Interviewer: The target is a flavodoxin-like domain-containing protein from an Atribacteria bacterium: MNTLIVYYSRSGRTRKIANQIGLKIKSDIEEIKDKKNRSGIFGFINSGNEAHLKKTIPIDELEKDPSQYETVIIGTPIWANTLSTPIRSFLKEYQQKLKRVAFFCTSMGSDPKPVFLAMEKLAAQKPITVINITARDIKRMFHLEMVDKFVQDIKQANK

The starting nanobody, numbered sequentially along its chain, is: QVQLQESGGGLVQAGGSLRLSCTYSGQTDDDFAIGWFRQAPGKERETVATIDTFDGDTQYADAVKGRFTISRDNAKDTVYLEMNSLKPEDTAVYYCASGDPDGPPGYYDNWGQGTQVTVSS

Predicted complex (target, then binder):
Amino acid sequence: MNTLIVYYSRSGRTRKIANQIGLKIKSDIEEIKDKKNRSGIFGFINSGNEAHLKKTIPIDELEKDPSQYETVIIGTPIWANTLSTPIRSFLKEYQQKLKRVAFFCTSMGSDPKPVFLAMEKLAAQKPITVINITARDIKRMFHLEMVDKFVQDIKQANK
Amino acid sequence: QVQLQESGGGLVQAGGSLRLSCTYSGQTDDDFAIGWFRQAPGKERETVATIDTFDGDTQYADAVKGRFTISRDNAKDTVYLEMNSLKPEDTAVYYCASGDPDGPPGYYDNWGQGTQVTVSS
């Protein structure tokens, strides 16, 4: 098992996709959790000011060490054209421990390109592959085939 | 496109009650969040209450807990805010908004025009 999935999920959509990828690629999985009551995403981002979304927040220390994996898959919901703040904090803190990366994001249809560019910059490397899965893809069951292709591309690159 | 329309605002004396309604249309996804926000003159807009339509999860601002109740009537595509024990500091324009439940509530994509609630002392 040479793959770790690291993700953040607020409503569970990203968690659902992370679990489906993990089953197919047989990875370890770690959910990033922000520290309870320290910075409070809900109370901090009340005004719609996008500058708050580019700040880091405290996150719990990971139980699984990313440096022990050949590939780390990183998943995030889209927050106002960028990645979620917990994943931003993870990428900034763990950048030097990431050997190879792949990204996925979830949304209700937002443009994923700025998100993947931001993640690439924060990870300081190009990802093996990326995938954006929308709520509509899930409702239409298209996400299952999309997950299969994403996993296939990662496996091919690791040969 | 998603359309949101608030109603039920008005003038009420302190200690009184109002029920706001938000009727929405054009929503094609089953899994979305909708909520009530308010903005008093000279203040930033703030979250009042939200409901996630997937599991019915609700959240409330501390200032309104125990006094306000958000609920949804799925058959009518309507979200309600029952406001009880109203205080003059509840005076604001109240907005209904909807968006991605995975995102922070203040960054919802679709906003109504607002309805005025005025609580007299």

Designer: All structures and binding effects here are computed predictions, not experimental measurements.

Interviewer: The first round changes the nanobody's aspartate 100 to glycine, in CDR3. The aspartate forms a salt bridge with target Arg13 and rests against Met108. What happens?

Designer: Computed binding goes down sharply, and no reliable bound arrangement emerges. Glycine has no side chain to engage that patch and may also loosen the loop.

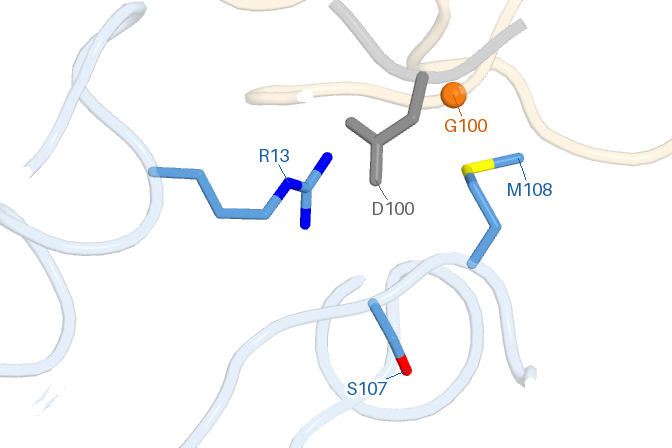
Aspartate 100 to glycine, with the old side chain gray, the new residue orange, and target Arg13, Ser107 and Met108 blue. Each close-up shows one of several predicted models, with close polar atoms joined by dashes; the description keeps to bonds found in a majority of the models.

Interviewer: What about glycine 99 to asparagine? This CDR3 glycine only grazes target Met108.

Designer: The calculation disfavors it and leaves the binder's placement uncertain. So little contact explains nothing directly, though the loop may need glycine's flexibility or small size.

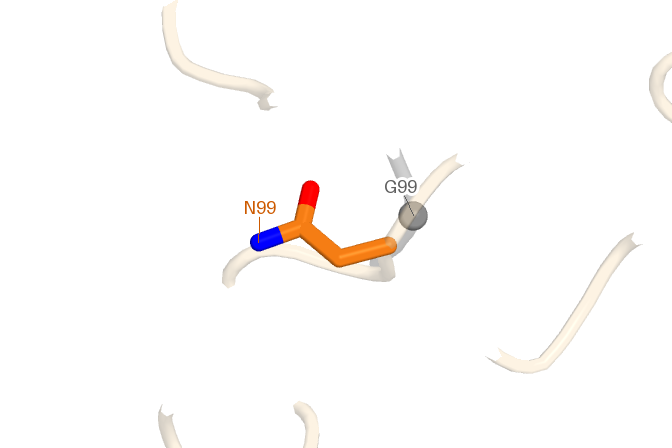
Glycine 99 to asparagine in close-up.

Interviewer: And aspartate 102 to asparagine, also in CDR3? The aspartate hydrogen-bonds to target Arg10, Ser11 and Trp79, touches Pro77 and pairs with Arg13.

Designer: That is expected to reduce affinity, and the complex is no longer modelled convincingly. Asparagine is similar in size but neutral, which suggests the negative charge matters.

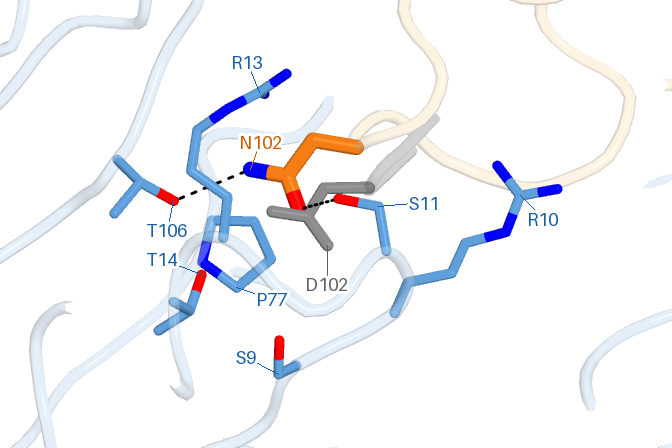
Aspartate 102 to asparagine, with target Arg10, Ser11, Arg13 and Pro77.

Interviewer: In CDR1, threonine 28 to serine? The threonine's backbone hydrogen-bonds to target Lys139.

Designer: Computed binding is essentially unchanged, so the starting design remains the current lead. Serine keeps that bond, which needs no particular side chain, although binder Pro104 and Tyr107 lose contact with target Ile45.

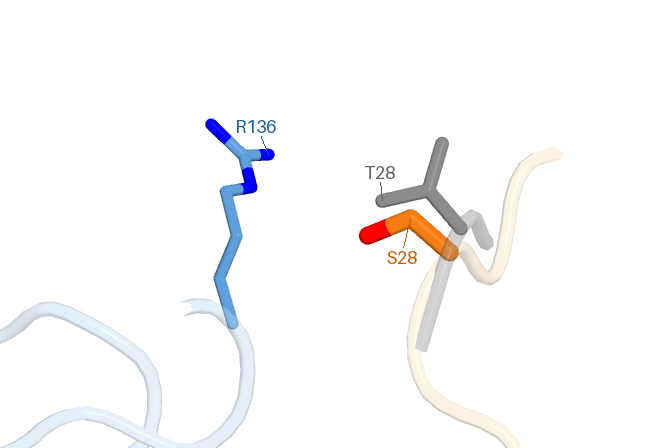
Threonine 28 to serine, with target Arg136.

Interviewer: This round combines phenylalanine 32 to isoleucine in CDR1 with aspartate 102 to glutamate and glycine 106 to proline in CDR3. Phe32 skims target Met108, Asp102 holds the target loop around Ser11, and Gly106 brushes target Ile45, Asn46 and Gly48.

Designer: The combination is expected to enhance affinity and becomes the current lead. Glu102 hydrogen-bonds to target Ser9 and Thr14 and to the backbone of Arg10, Ser11, Arg13 and Thr14. Pro106 lies against target Asn46 and Ser47, while Ile32 makes no lasting contact. The longer acid may reach further and proline may stiffen CDR3, but no single mutation can take the credit.

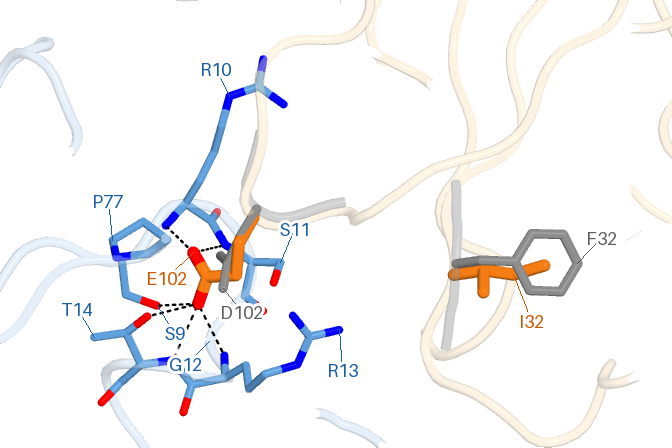
Aspartate 102 to glutamate and phenylalanine 32 to isoleucine, with target Ser9 through Thr14 and Pro77.

Interviewer: How does aspartate 100 to tryptophan fare? The aspartate still touches target Arg13 and Met108.

Designer: Computed binding holds level, and the current lead keeps aspartate. Tryptophan spreads over target Pro77, Thr106, Ser107 and Met108, while binder Asp52 pairs with target Arg13. Those gains plausibly offset the lost salt bridges, including one from binder Asp30 to target Lys139.

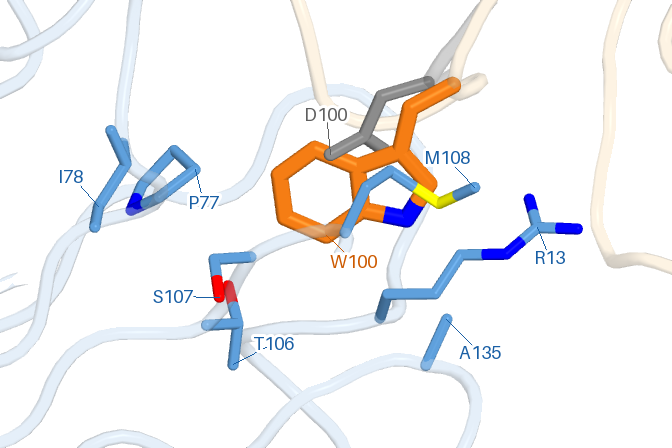
Aspartate 100 to tryptophan, with target Arg13, Pro77, Thr106, Ser107 and Met108.

Interviewer: And aspartate 100 to threonine, starting from the same contacts?

Designer: It is strongly disfavored by the calculation, with no dependable binding geometry. Threonine presumably offers neither aspartate's charge nor tryptophan's broad packing surface.

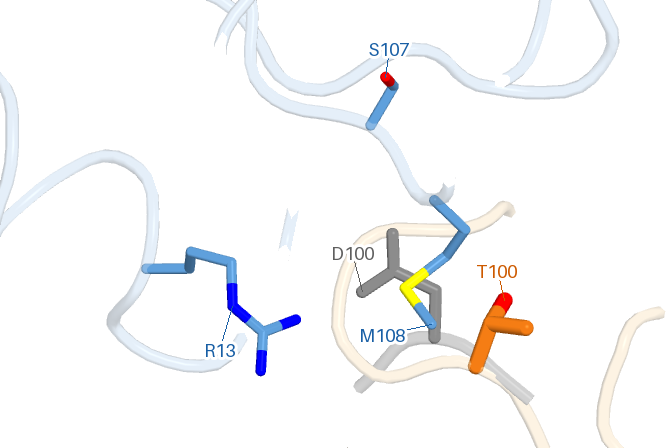
Aspartate 100 to threonine, with target Arg13, Ser107 and Met108.

Interviewer: In CDR2, threonine 50 to aspartate? The threonine has no consistent contact with the target.

Designer: Computed binding drops steeply, and the binder finds no clear placement. The contacts don't explain it, though a new charge might disturb the nanobody's own loop packing.

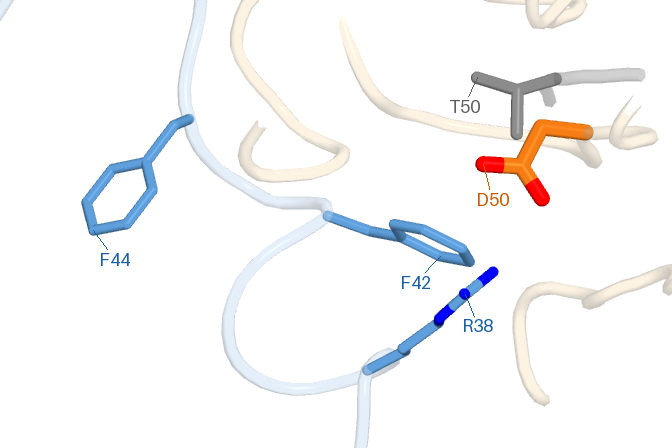
Threonine 50 to aspartate, with target Arg38, Phe42 and Phe44.

Interviewer: Now CDR3 takes proline 101 to phenylalanine, glutamate 102 to aspartate and glycine 103 to threonine. Pro101 touches target Ser11, Glu102 bonds along that loop, and Gly103's backbone bonds to target Arg10.

Designer: Together they are expected to reduce affinity greatly, leaving no trustworthy model of the complex. Aspartate fits at 102 in the starting design, so its bulkier neighbors may distort the turn, but the effects can't be separated.

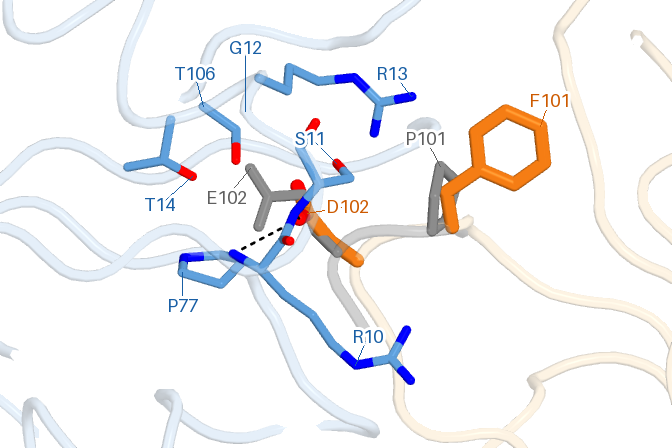
Glutamate 102 to aspartate and proline 101 to phenylalanine, with target Arg10 through Thr14.

Interviewer: What about tyrosine 107 to leucine, in CDR3? The tyrosine contacts target Gly48, Glu50 and Leu53, and hydrogen-bonds to the backbone of Asn49 and Glu50.

Designer: Computed binding goes up, and leucine joins the current lead. It nestles against target Leu53 and Trp79, while binder Glu102 gains bonds to target Ser11 and Gly12. A compact hydrophobic side chain seems to suit this patch well enough to outweigh tyrosine's hydrogen bonds.

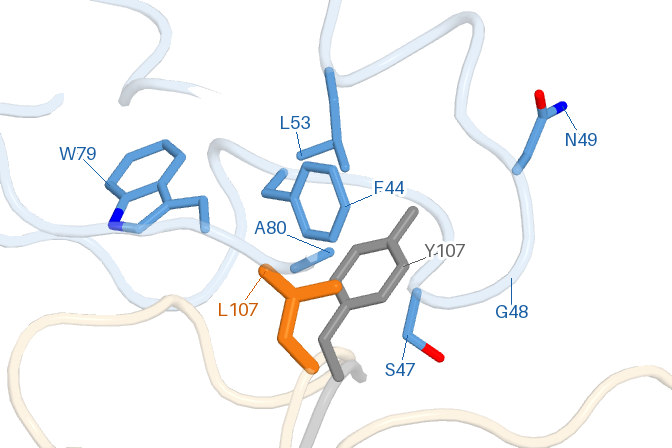
Tyrosine 107 to leucine, with target Gly48, Asn49, Leu53 and Trp79.

Interviewer: And glutamate 102 to threonine? The glutamate bonds across the target loop from Ser9 to Thr14.

Designer: The calculation heavily disfavors it and cannot place the binder reliably. A short, neutral side chain probably cannot replace a carboxylate that accepts hydrogen bonds from several directions.

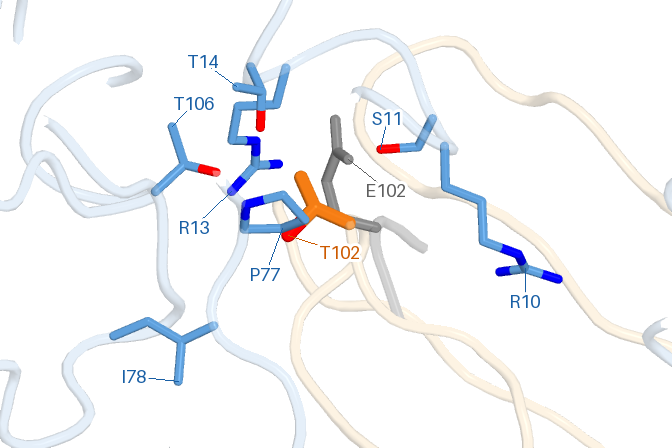
Glutamate 102 to threonine, with target Arg10, Ser11, Arg13 and Thr14.

Interviewer: Back in CDR1, isoleucine 32 to tryptophan? The isoleucine makes only glancing contact with target Met108.

Designer: This is favored by the calculation and carried forward. Tryptophan itself still only grazes Met108, but binder Asp29 now touches that methionine and pairs with target Arg136, and binder Thr28 bonds to target Lys139. The large ring may act indirectly by positioning CDR1.

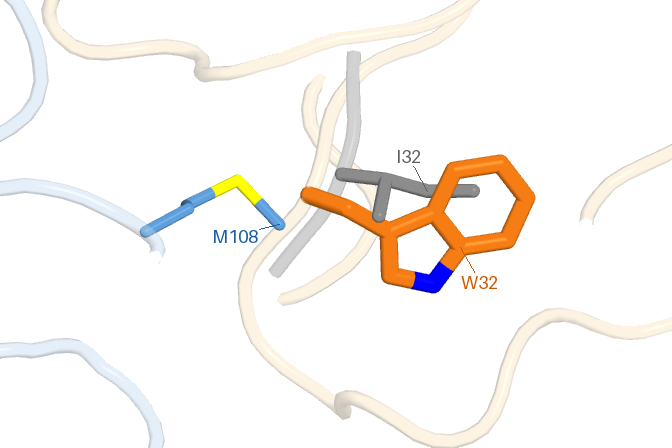
Isoleucine 32 to tryptophan, with target Met108.

Interviewer: What does glutamate 102 to leucine do? Besides its hydrogen bonds, the glutamate presses against target Ser9, Ser11, Arg13 and Pro77.

Designer: It is expected to reduce affinity severely, and no credible complex results. Leucine supplies bulk, but its side chain accepts no hydrogen bonds, likely leaving the target loop's donors unsatisfied.

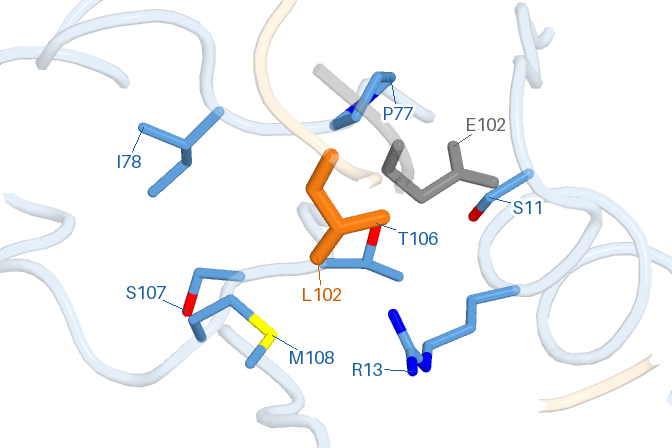
Glutamate 102 to leucine, with target Ser11, Arg13, Pro77 and Met108.

Interviewer: This round joins threonine 28 to isoleucine, proline 101 to alanine and leucine 107 to tyrosine. Thr28 bonds to target Lys139, Pro101 contacts target Arg10 and Ser11, and Leu107 meets target Leu53 and Trp79.

Designer: Computed binding falls a long way. Ile28 loses its contact, Ala101 keeps only the backbone bond to Arg10, and Tyr107 merely skims the target. Binder Asp29 also trades target Met108 and Arg136 for Lys139. Losing leucine's packing probably contributes, given the earlier single mutation, but the others may share responsibility.

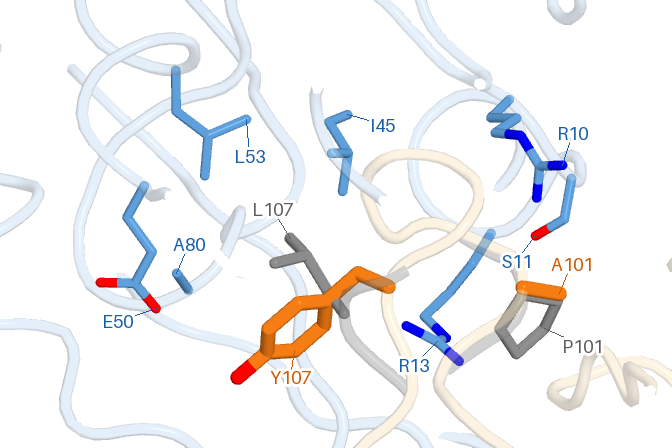
Leucine 107 to tyrosine and proline 101 to alanine, with target Arg10, Ser11, Glu50 and Leu53.

Interviewer: And glutamate 102 to serine? The glutamate still bonds to target Ser9, Ser11, Thr14 and the intervening backbone.

Designer: Serine is strongly disfavored by the calculation, and the bound position becomes uncertain. Its hydroxyl can hydrogen-bond, but polarity without reach or charge appears insufficient.

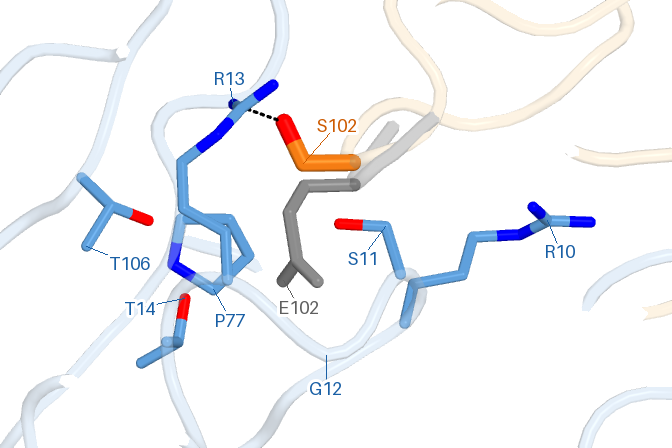
Glutamate 102 to serine, with target Arg10 through Thr14 and Pro77.

Interviewer: In CDR2, phenylalanine 54 to leucine? The phenylalanine makes no sustained contact with the target.

Designer: The mutation is expected to enhance affinity and enters the current lead. Leucine makes no sustained contact either, so the contacts leave this gain unexplained.

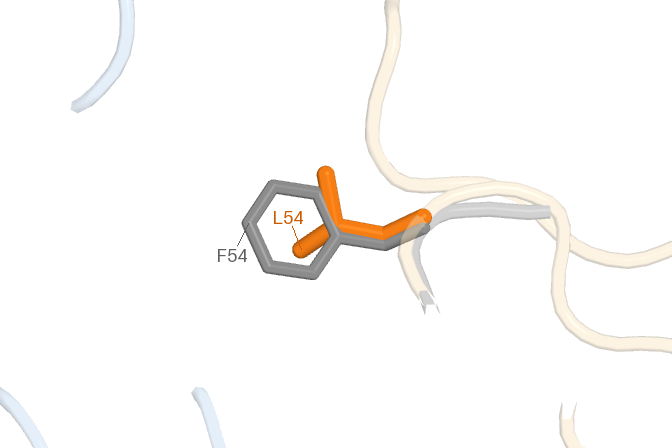
Phenylalanine 54 to leucine in close-up.

Interviewer: And aspartate 31 to tyrosine, in CDR1? The aspartate holds target Arg13 through a salt bridge and a backbone hydrogen bond.

Designer: Computed binding goes down sharply, so aspartate stays. Tyrosine only brushes Arg13 and its surroundings. Binder Asp29 also loses target Arg136, and binder Leu107 loses target Trp79. Replacing the charge with a bulky ring probably unsettles the wider interface.

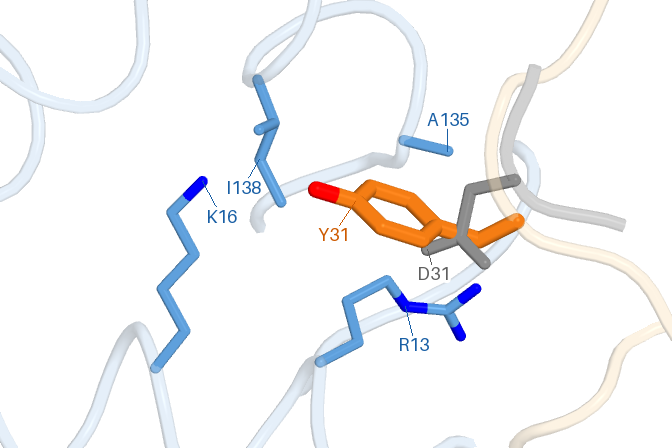
Aspartate 31 to tyrosine, with target Arg13, Lys16, Ala135 and Ile138.

Interviewer: Which design comes out best overall?

Designer: The one carrying Trp32, Leu54, Glu102, Pro106 and Leu107. Its computed binding is far above the start's, and its interface is confidently predicted. Its sequence is: QVQLQESGGGLVQAGGSLRLSCTYSGQTDDDWAIGWFRQAPGKERETVATIDTLDGDTQYADAVKGRFTISRDNAKDTVYLEMNSLKPEDTAVYYCASGDPEGPPPLYDNWGQGTQVTVSS

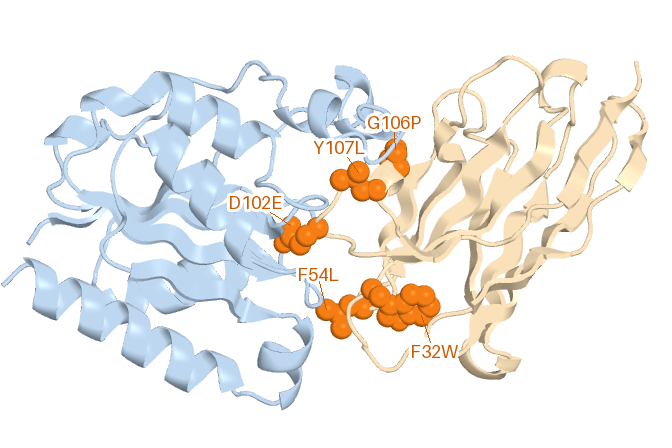
The whole final complex, with the target pale blue, the binder pale orange and the side chains that differ from the start as orange spheres.

Interviewer: What does this target want from a binder?

Designer: Above all, the predictions favor a carboxylate at binder position 102, glutamate in the best design, bonding into the target's Ser9 to Thr14 loop. They favor aspartate at 31 to pair with target Arg13, and at 100 either aspartate for that same arginine or tryptophan for broad packing near Met108.

At binder position 107, they prefer compact, hydrophobic leucine against target Leu53 and Trp79. Tryptophan at 32 seems to support CDR1 near target Met108 and Arg136, and leucine at 54 helps for no evident reason. Binder Pro106 ends up against target Ile45 and Asn46, though its own contribution is never isolated.

The predictions argue against neutral residues at 102, glycine or threonine at 100, tyrosine at 31, aspartate at 50 and asparagine at 99. They also suggest keeping Pro101 and Gly103 around the central acid, although that evidence comes only from combined mutations.